Student: What surface of the target does this antibody cover?

Tutor: A largely helical face of a PqqD family protein from Pseudonocardia, where exposed hydrophobic side chains lie among charged ones. The binder is an Fv. Its effects on binding and all the structures we discuss are computed, not measured.

Student: Here are the sequences.

Target: MEISRPDSADRLLCDEMGTAMWIVLCQESWQLGDAVASLARTWDADPWSIRDQMCDWIADLTDAGVLQH

Starting Fv: VH: EVQLQQSGGELAKPGASVKMSCKSSGYTPRNNFFHWAKQAAGAGLEWIGYIFAPIGDTAYNAAFKGKATLAADKSSSTAYMAAAALTSEDSAVYYCARGYNYIMEYWGQGTTLTVSS VL: DVLMTQAPLTLPVSLGDQASISCRSSQALLYNKGTTSLEWYLQKPGQSPALLIYKVSNRFSGVPDRFSGSGSGTDFTLKISRVEAEDLGVYYCFQGYLYTGTFGGGTKLEIK

This is the structural model for those sequences.
């Protein structure tokens, strides 16, 4: 599994990213900063890019009615 | 065109509470962070905190923990800031801003709070 | 928390001059693993702040190309190649990371 960085030619198109984000959010009790830090550390990725991607993904789930907050 | 409309100015007595609002229109889907900043007369900007509207996640400047409380109503695209136990030190213009991550792309007009003795 | 120190506090200029405003962070902003998020805002007299530059060097929509940002590590610079009257006001740098954001103290650009 890999995460595309903002300067990558390939955008993330795999469900593995969504699965990883869900798991880490659940593990960190939906504390966004902690989830971002954890996933960025685990994947050796840019925390700023991880936060941006995670926030976009959460917004998509909310718009689709999957999250109710 | 994104626009942020903040609630009107407030005059409060010491010890009171205030709740001010920031209503967003024309927002793009990626910009789900509402930030708040304080500017006392003649002073610079102080970041208060943010709320990430989809899940209500908040972060605060340590100086404002216990003073400010941020909330959002996603259905009305409105963010709120409440402040309690007001003193004259809380007199300031309060701005809201909307953007993504820590990038504040759009700003409201400010709400003036005056706490009189 | 990261402290952001701006210099100068006040920058008097003549119209048409080049202006240079400095912002220094108390610790390196996260550069070597990815994005450095350092922004510049302008607050014109009597107005709300407005975004000029994001992520060190990217101009926000509608910002004239006479504004440029640069820097890395702890040292960042905003340059205005030819100051116009509409550029007067207070400039703030800003950084945000994980849990907190911080404004610099501000630099007032004014006419001599």
């Amino acid at each position: 599994m890999e995460i595309s960085r903002p300067d990558s030619a390939d955008r993330l198109l795999c469900d593995e990213m969504g699965t990883a984000m869900w798991i880490v959010l659940c593990q960190e009790s939906w504390q966004l900063g902690d989830a971002v830090a954890s996933l960025a550390r685990t994947w050796d990725a840019d925390p700023w890019s991880i936060r941006d991607q995670m926030c976009d993904w959460i917004a998509d789930l909310t718009d689709a009615g999957v999250l109710q907050h | 065109e994104v626009q942020l409309q903040q609630s009107g100015g407030e005059l409060a007595k010491p010890g009171a509470s205030v709740k001010m609002s920031c209503k967003s229109s024309g927002y793009t889907p990626r910009n789900n962070f509402f930030h708040w900043a304080k500017q006392a007369a003649g002073a610079g900007l102080e970041w208060i905190g943010y709320i990430f509207a989809p899940i209500g996640d908040t972060a605060y400047n340590a100086a404002f923990k216990g003073k400010a409380t941020l909330a959002a109503d996603k259905s009305s695209s409105t963010a709120y800031m409440a402040a309690a136990a007001l003193t004259s030190e809380d007199s300031a213009v309060y701005y809201c801003a909307r953007g993504y991550n820590y990038i504040m792309e759009y700003w409201g007009q400010g709400t003036t709070l005056t706490v009189s003795s | 928390d990261v402290l952001m120190t701006q210099a100068p506090l006040t920058l008097p200029v003549s119209l048409g001059d080049q202006a240079s405003i400095s912002c220094r962070s108390s610790q390196a902003l996260l550069y070597n693993k990815g994005t450095t998020s350092l922004e510049w805002y302008l607050q014109k007299p009597g107005q709300s702040p407005a975004l000029l530059i994001y992520k060190v060097s990217n101009r926000f929509s509608g910002v004239p190309d006479r504004f440029s940002g640069s820097g890395s590590g702890t040292d960042f610079t905003l340059k205005i190649s030819r100051v116009e009257a509409e550029d007067l006001g207070v400039y703030y740098c800003f950084q945000g990371y994980l849990y907190t954001g911080t404004f610099g103290g501000g630099t007032k650009l004014e006419i001599k």

Tutor: Numbering runs sequentially along each chain, not by an antibody scheme. Binder residues are marked heavy or light, and unmarked ones are the target's. Each step mutates the current lead, initially this Fv.

Student: What does heavy G56D do in CDR-H2?

Tutor: Predicted affinity is higher, so it becomes the current lead. The glycine makes no lasting contact, while the aspartate just grazes His69. A carboxylate could suit a histidine neighbour, but so faint a contact hardly explains the gain.

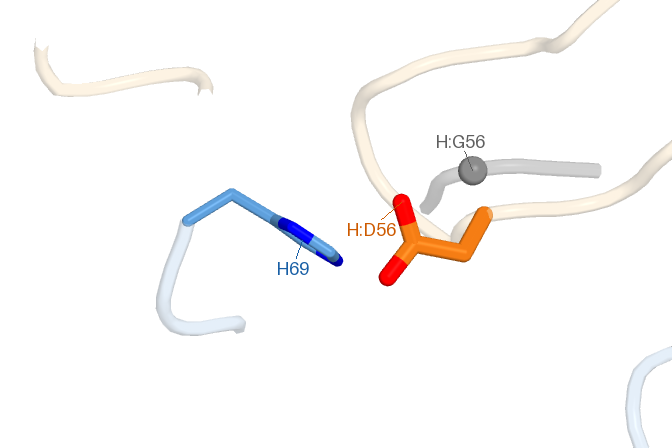
Heavy G56D near His69, with the old side chain gray, the new one orange and target residues blue. In every panel, a dashed line is a polar contact in that particular model; the description keeps to bonds found in a majority of the models.

Student: And heavy P54Y together with light K55T?

Tutor: The pair is predicted to impair binding. In CDR-H2, heavy Pro54 packs against Ile58 and hydrogen-bonds to His69 through its backbone; tyrosine spreads over Ile58, Ala59 and Thr62 but loses that bond. In CDR-L2, threonine gives up the packing on Trp48 and salt bridge to Asp52 that light Lys55 provides. Either mutation could be responsible.

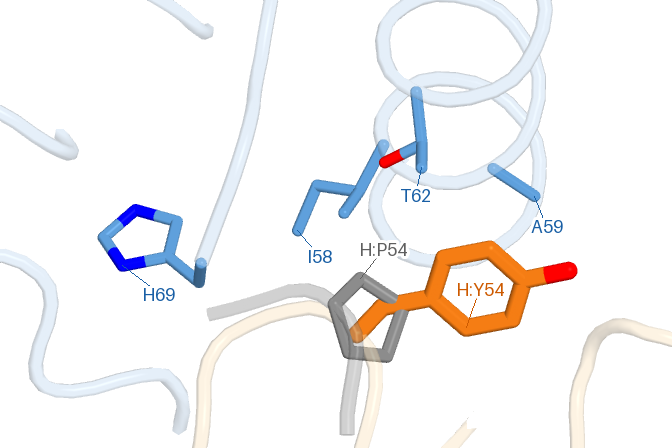
Heavy P54Y with Ile58, Ala59, Thr62 and His69.

Student: How about heavy N32V, in CDR-H1?

Tutor: Predicted affinity is lower. The asparagine only brushes Ala59, and valine has no persistent contact. Heavy Arg30 gains packing on Asp63 while light Lys55 loses its salt bridge to Asp52, so the effect may be indirect.

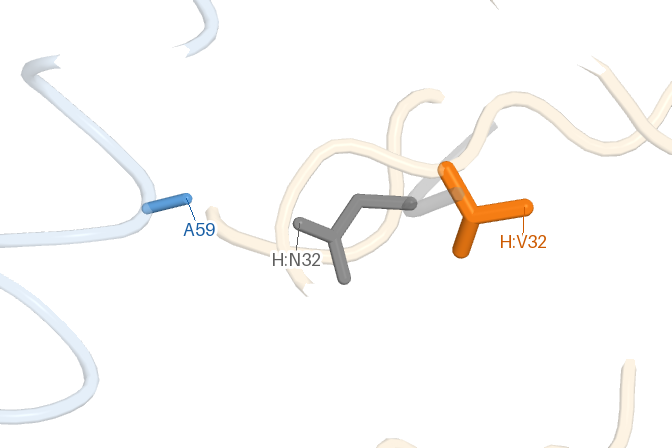
Heavy N32V beside Ala59.

Student: What happens with heavy N101K, in CDR-H3?

Tutor: It is predicted to be severely damaging. Heavy Asn101 lies against Trp48 and Arg51 and hydrogen-bonds to Arg51 and Asp52. With lysine, no reliable binding arrangement emerges. A small, neutral amide can serve both oppositely charged partners, which a long, positive side chain probably cannot.

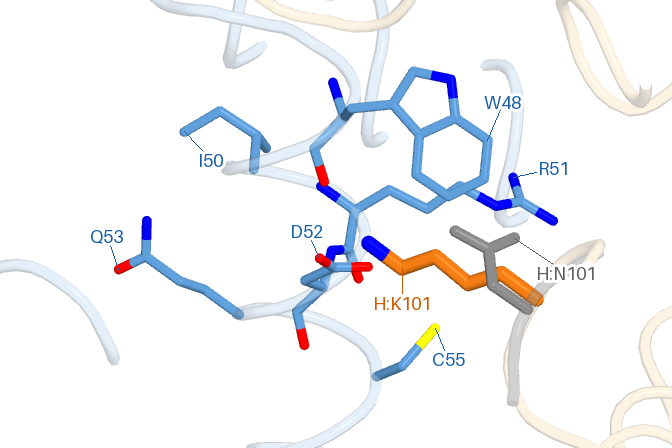
Heavy N101K laid onto the earlier design's pose, with Trp48, Arg51, Asp52 and Cys55.

Student: And heavy N101P?

Tutor: Predicted affinity is again far lower, and the complex cannot be placed with confidence. Proline is uncharged, so repulsion cannot be the common cause. Both replacements remove the amide that bonds to Arg51 and Asp52, and proline may also distort the loop.

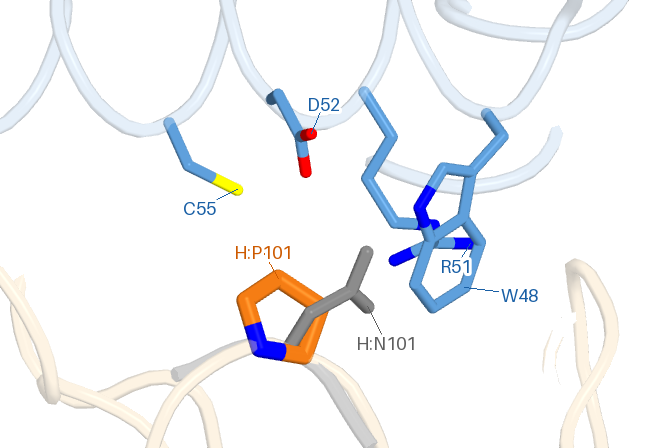
Heavy N101P with Trp48, Arg51, Asp52 and Cys55.

Student: What about light Y99K, in CDR-L3?

Tutor: That is predicted to impair binding. The tyrosine rests on Gly33 and hydrogen-bonds to Asp34, including its backbone. Lysine hardly reaches Asp34 despite the opposite charge, and light Tyr97 and Leu98 lose their packing on Pro47 and Val36, respectively. A flat ring seems to suit the surface over glycine better.

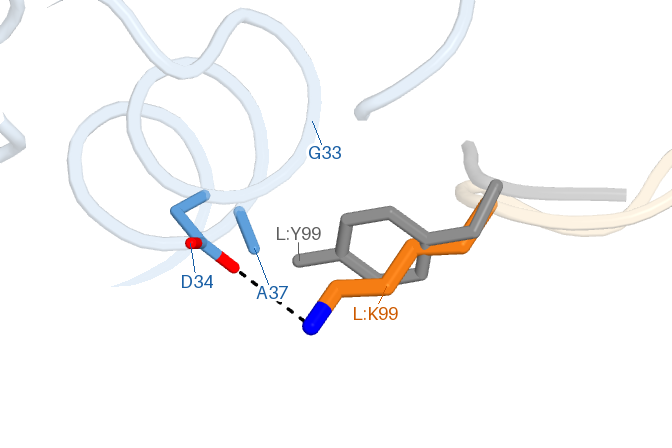
Light Y99K with Gly33, Asp34 and Ala37.

Student: Suppose heavy R30A is combined with heavy P54V?

Tutor: Together they are predicted to be damaging. In CDR-H1, heavy Arg30 trades its salt bridge with Asp56 for alanine packing on Ala59. Heavy Val54 still meets Ile58 but lacks proline's backbone bond to His69. Heavy Asn31 picks up Cys55 and Asp56, apparently without compensating. The two effects cannot be separated.

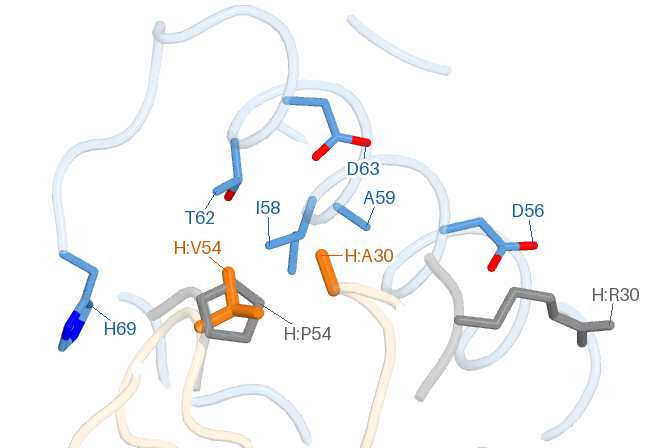
Heavy R30A and P54V with Asp56, Ile58, Ala59 and His69.

Student: How does heavy Y100S fare in CDR-H3?

Tutor: Its predicted affinity is lower. The tyrosine packs along Asp52 and hydrogen-bonds to it, backbone included, whereas serine scarcely makes contact. Keeping a hydroxyl seems insufficient without the ring's reach and surface, even though heavy Ile103 gains packing on Trp48.

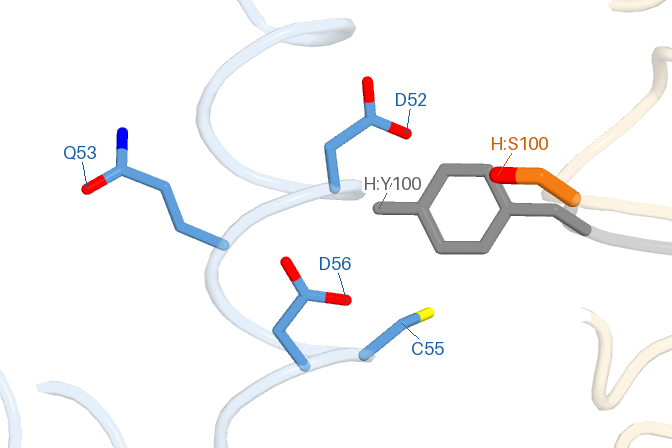
Heavy Y100S with Asp52, Gln53, Cys55 and Asp56.

Student: What of light S37V with light L98M?

Tutor: The combination is predicted to improve binding, and both mutations enter the current lead. In CDR-L1, valine lies against Trp48 as serine does, offering the indole a less polar neighbour. In CDR-L3, methionine keeps leucine's Val36 contact and backbone bond to Arg51, and adds packing on Pro47, Trp48 and Arg51. Light Tyr97 leaves Pro47, while heavy Arg30 gains a bond to the Asp56 backbone and heavy Asp57 meets Gln31. Fuller hydrophobic coverage may explain the gain, but neither mutation can be credited alone.

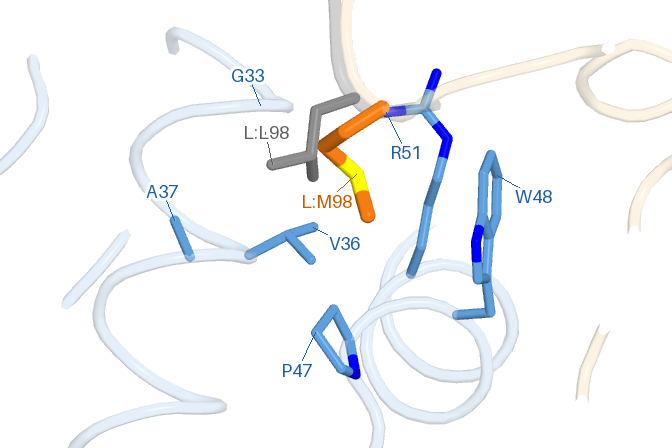
Light L98M with Val36, Pro47, Trp48 and Arg51.

Student: And next door, light Y97D?

Tutor: It is predicted to be advantageous, so it is carried forward too. Tyrosine and aspartate both merely skim Trp48, and the contacts leave the improvement unexplained. The ring, already off Pro47, seems to have little to contribute.

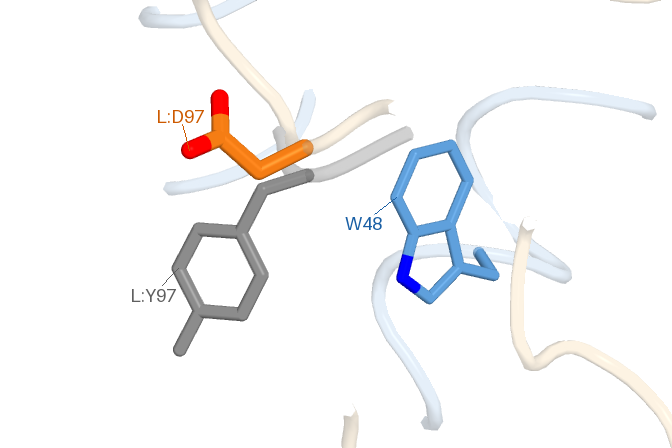
Light Y97D near Trp48.

Student: What does heavy F33I do in CDR-H1?

Tutor: It is predicted to impair binding greatly. The phenylalanine covers Leu32 and Cys55, while isoleucine only grazes Arg51. Heavy Phe52 also comes off Leu32, and heavy Pro54 off Ile58. Hydrophobicity alone appears inadequate; the broad ring may support the whole cluster.

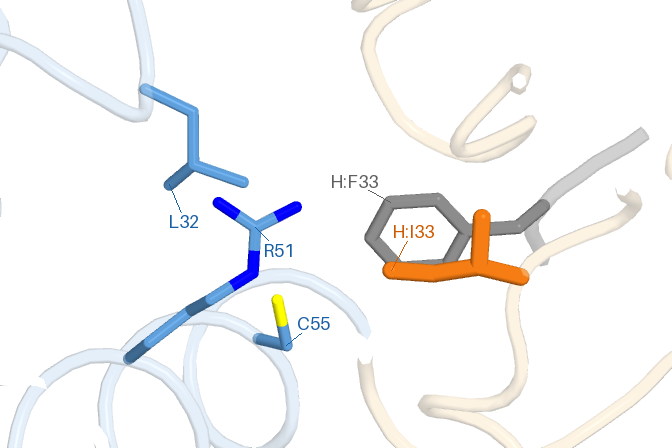
Heavy F33I with Leu32, Arg51 and Cys55.

Student: How about heavy R30S with light M98L?

Tutor: They are predicted to be tolerated, with no clear gain, so the current lead stays. Heavy Arg30 now packs on Asp56 and forms a salt bridge with Asp60; serine instead meets Ala59 and hydrogen-bonds to Asp63. Light Leu98 keeps Val36, Pro47, Trp48 and the backbone bond to Arg51, trading packing on Arg51 for Ala37. Heavy Asn31 gains a bond to Asp56 as heavy Tyr100 loses one. These exchanges may roughly cancel.

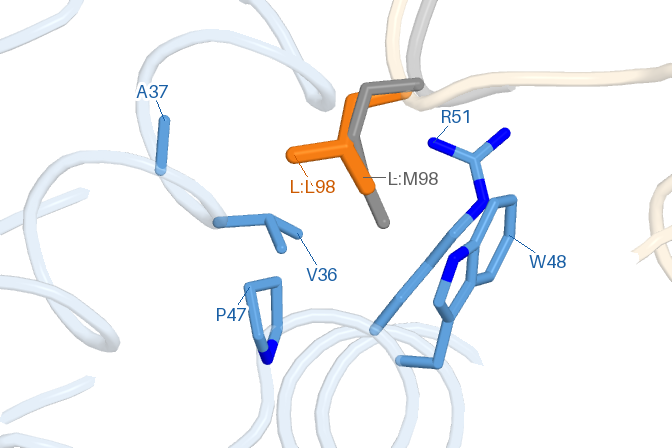
Light M98L with Val36, Ala37, Pro47, Trp48 and Arg51.

Student: And heavy R30S with heavy A53P?

Tutor: Predicted affinity is about the same, and neither is kept. The serine again bonds to Asp63, lying against Ala59 and Thr62. Heavy position 53, in CDR-H2, has no regular contact as alanine or proline. Heavy Asp56 takes over His69 from heavy Ile55. Both serine variants suggest that the arginine's salt bridge is replaceable.

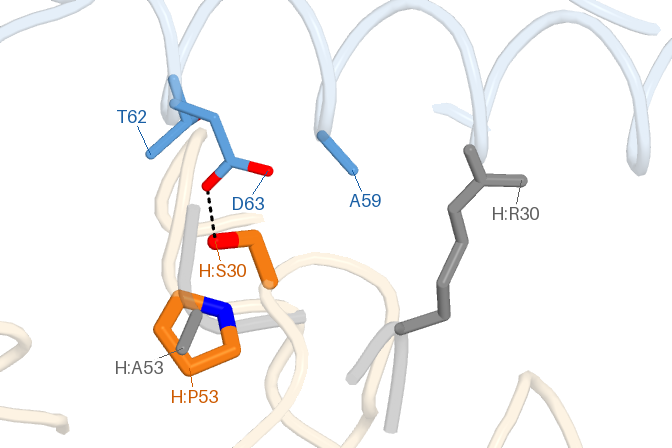
Heavy R30S and A53P with Ala59, Thr62 and Asp63, the old binder laid onto the new pose.

Student: What happens with heavy N101Y plus light T35R?

Tutor: Predicted affinity is much lower, with no trustworthy model of the complex. In the current lead, heavy Asn101 packs and hydrogen-bonds with Arg51, while light Thr35, in CDR-L1, bonds to Asp46 and rests on Trp48. Both replacements are bulkier. Losing the asparagine could suffice, given its other variants, but the arginine's share is unknown.

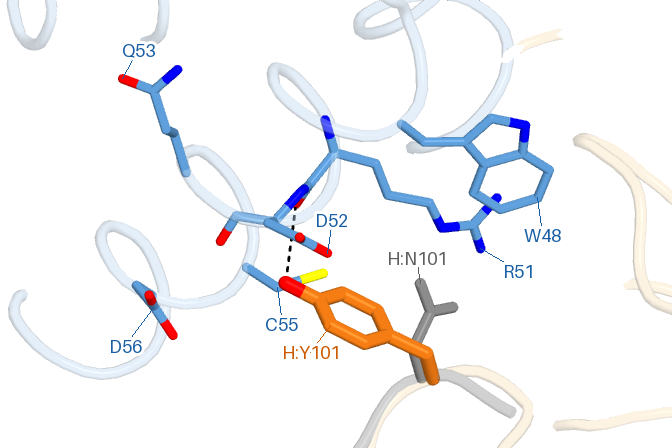
Heavy N101Y with Trp48, Arg51, Asp52 and Asp56.

Student: What about heavy Y50E, in CDR-H2?

Tutor: It is predicted to be damaging. The tyrosine's hydrogen bond to Arg51 becomes a salt bridge, and heavy Phe33 gains packing on Arg51, so the contacts alone do not explain the loss. Stripping water from a carboxylate may cost more than the charge pair returns.

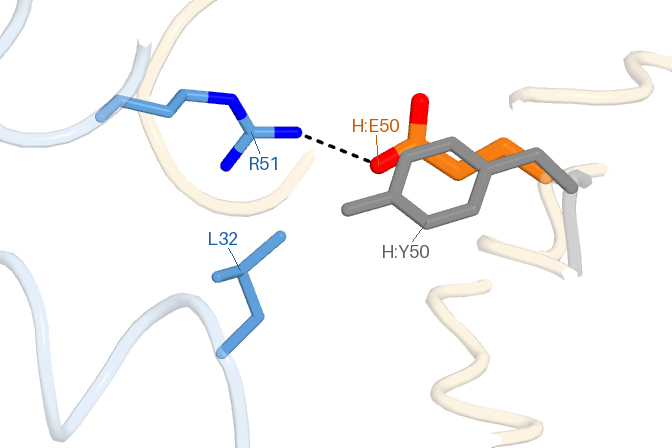
Heavy Y50E with Leu32 and Arg51.

Student: And heavy Y50H with light K33R?

Tutor: Predicted affinity is essentially unchanged, so the current lead stands. Histidine only brushes Arg51, giving up tyrosine's bond. In CDR-L1, the lysine barely reaches Asp46, whereas arginine packs on Asp44, forms a salt bridge with it and bonds to its backbone. Heavy Ile55 loses packing on His69. Gains may offset losses, or histidine may be an adequate ring here.

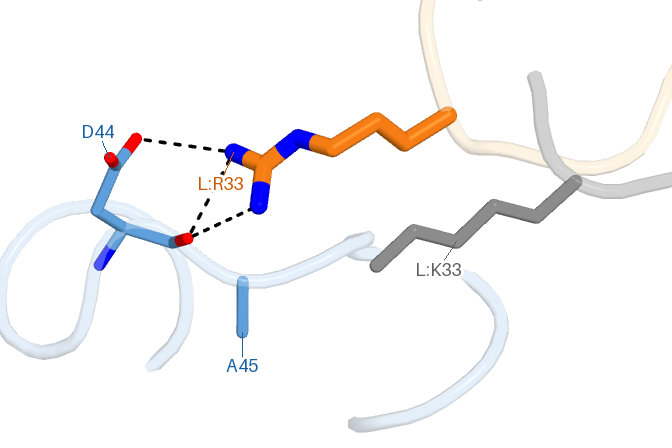
Light K33R with Asp44 and Ala45, the old binder laid onto the new pose.

Student: How does light G96P do in CDR-L3?

Tutor: It is predicted to be tolerated, without benefit, and is not kept. Proline packs on Trp48, which glycine scarcely meets. Light Tyr31 gains Pro47 and light Thr35 a backbone bond to Asp46, but heavy Ile55 lets go of His69, perhaps evening things out.

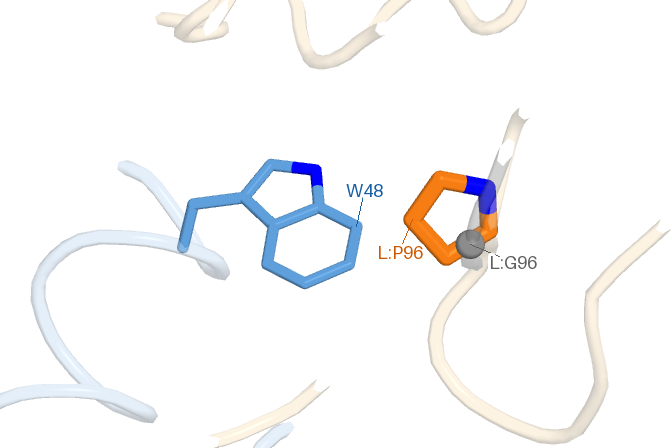
Light G96P against Trp48.

Student: And heavy N32I?

Tutor: Predicted affinity is lower. Like valine, isoleucine loses the faint Ala59 contact. Heavy Arg30 shifts from Asp56 to Asp63 and heavy Ile55 leaves His69, although heavy Asn31 and heavy Asp56 gain hydrogen bonds. Both replacements are hydrophobic and beta-branched, so they may disturb the shape of CDR-H1.

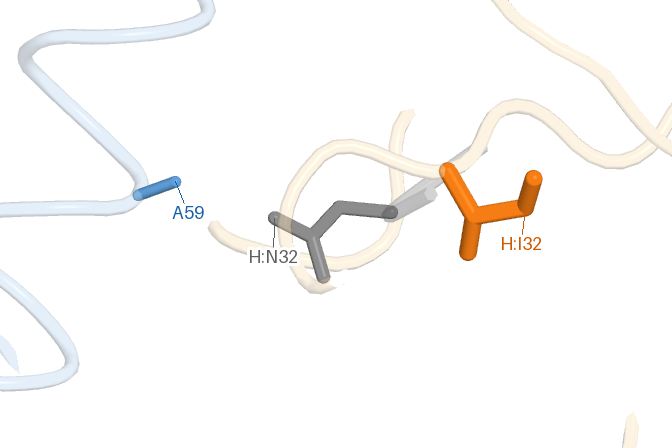
Heavy N32I beside Ala59.

Student: Which design comes out best overall?

Tutor: The one carrying heavy G56D and light S37V, Y97D and L98M. Its predicted affinity is far higher than the starting Fv's, though the modelled interface is only moderately confident.

Final Fv: VH: EVQLQQSGGELAKPGASVKMSCKSSGYTPRNNFFHWAKQAAGAGLEWIGYIFAPIDDTAYNAAFKGKATLAADKSSSTAYMAAAALTSEDSAVYYCARGYNYIMEYWGQGTTLTVSS VL: DVLMTQAPLTLPVSLGDQASISCRSSQALLYNKGTTVLEWYLQKPGQSPALLIYKVSNRFSGVPDRFSGSGSGTDFTLKISRVEAEDLGVYYCFQGDMYTGTFGGGTKLEIK

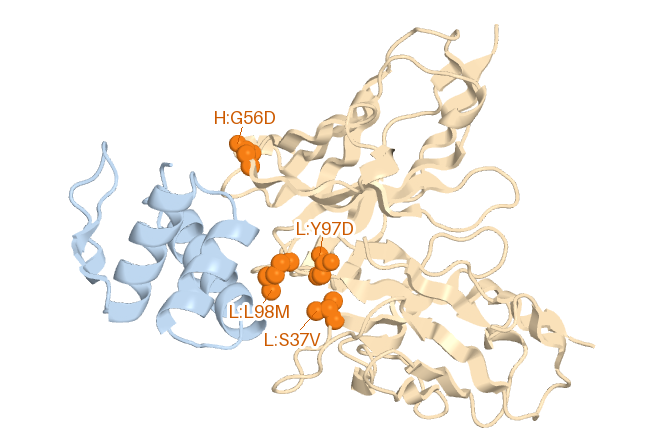
The final complex, target pale blue and binder pale orange, with side chains that differ from the start as orange spheres.

Student: So what does this target want from a binder?

Tutor: The predictions favor hydrophobic cover on two patches, with well-fitted hydrogen bonds between them. Leu32, Cys55 and Ile58 take the rings of heavy Phe33 and Phe52, with heavy Pro54 and Ile55 alongside. Val36, Pro47 and Trp48 take an aliphatic side chain at light 98, methionine or perhaps leucine, while light Val37 and heavy Tyr102 also cover Trp48.

At Arg51, they favor the small amide of heavy Asn101 and a neutral ring at heavy 50. Tyrosines suit heavy 100, against Asp52 and Asp56, and light 99, against Gly33 and Asp34. Aspartate is favored at heavy 56 and light 97, for unclear reasons, and heavy 30 seems to accept arginine or serine.

They argue against replacing heavy Asn101, removing the ring at heavy 33, heavy 100 or light 99, and putting branched hydrophobics at heavy 32. They also caution against adding a charge simply because the opposite one is nearby, as with heavy Glu50 and light Lys99.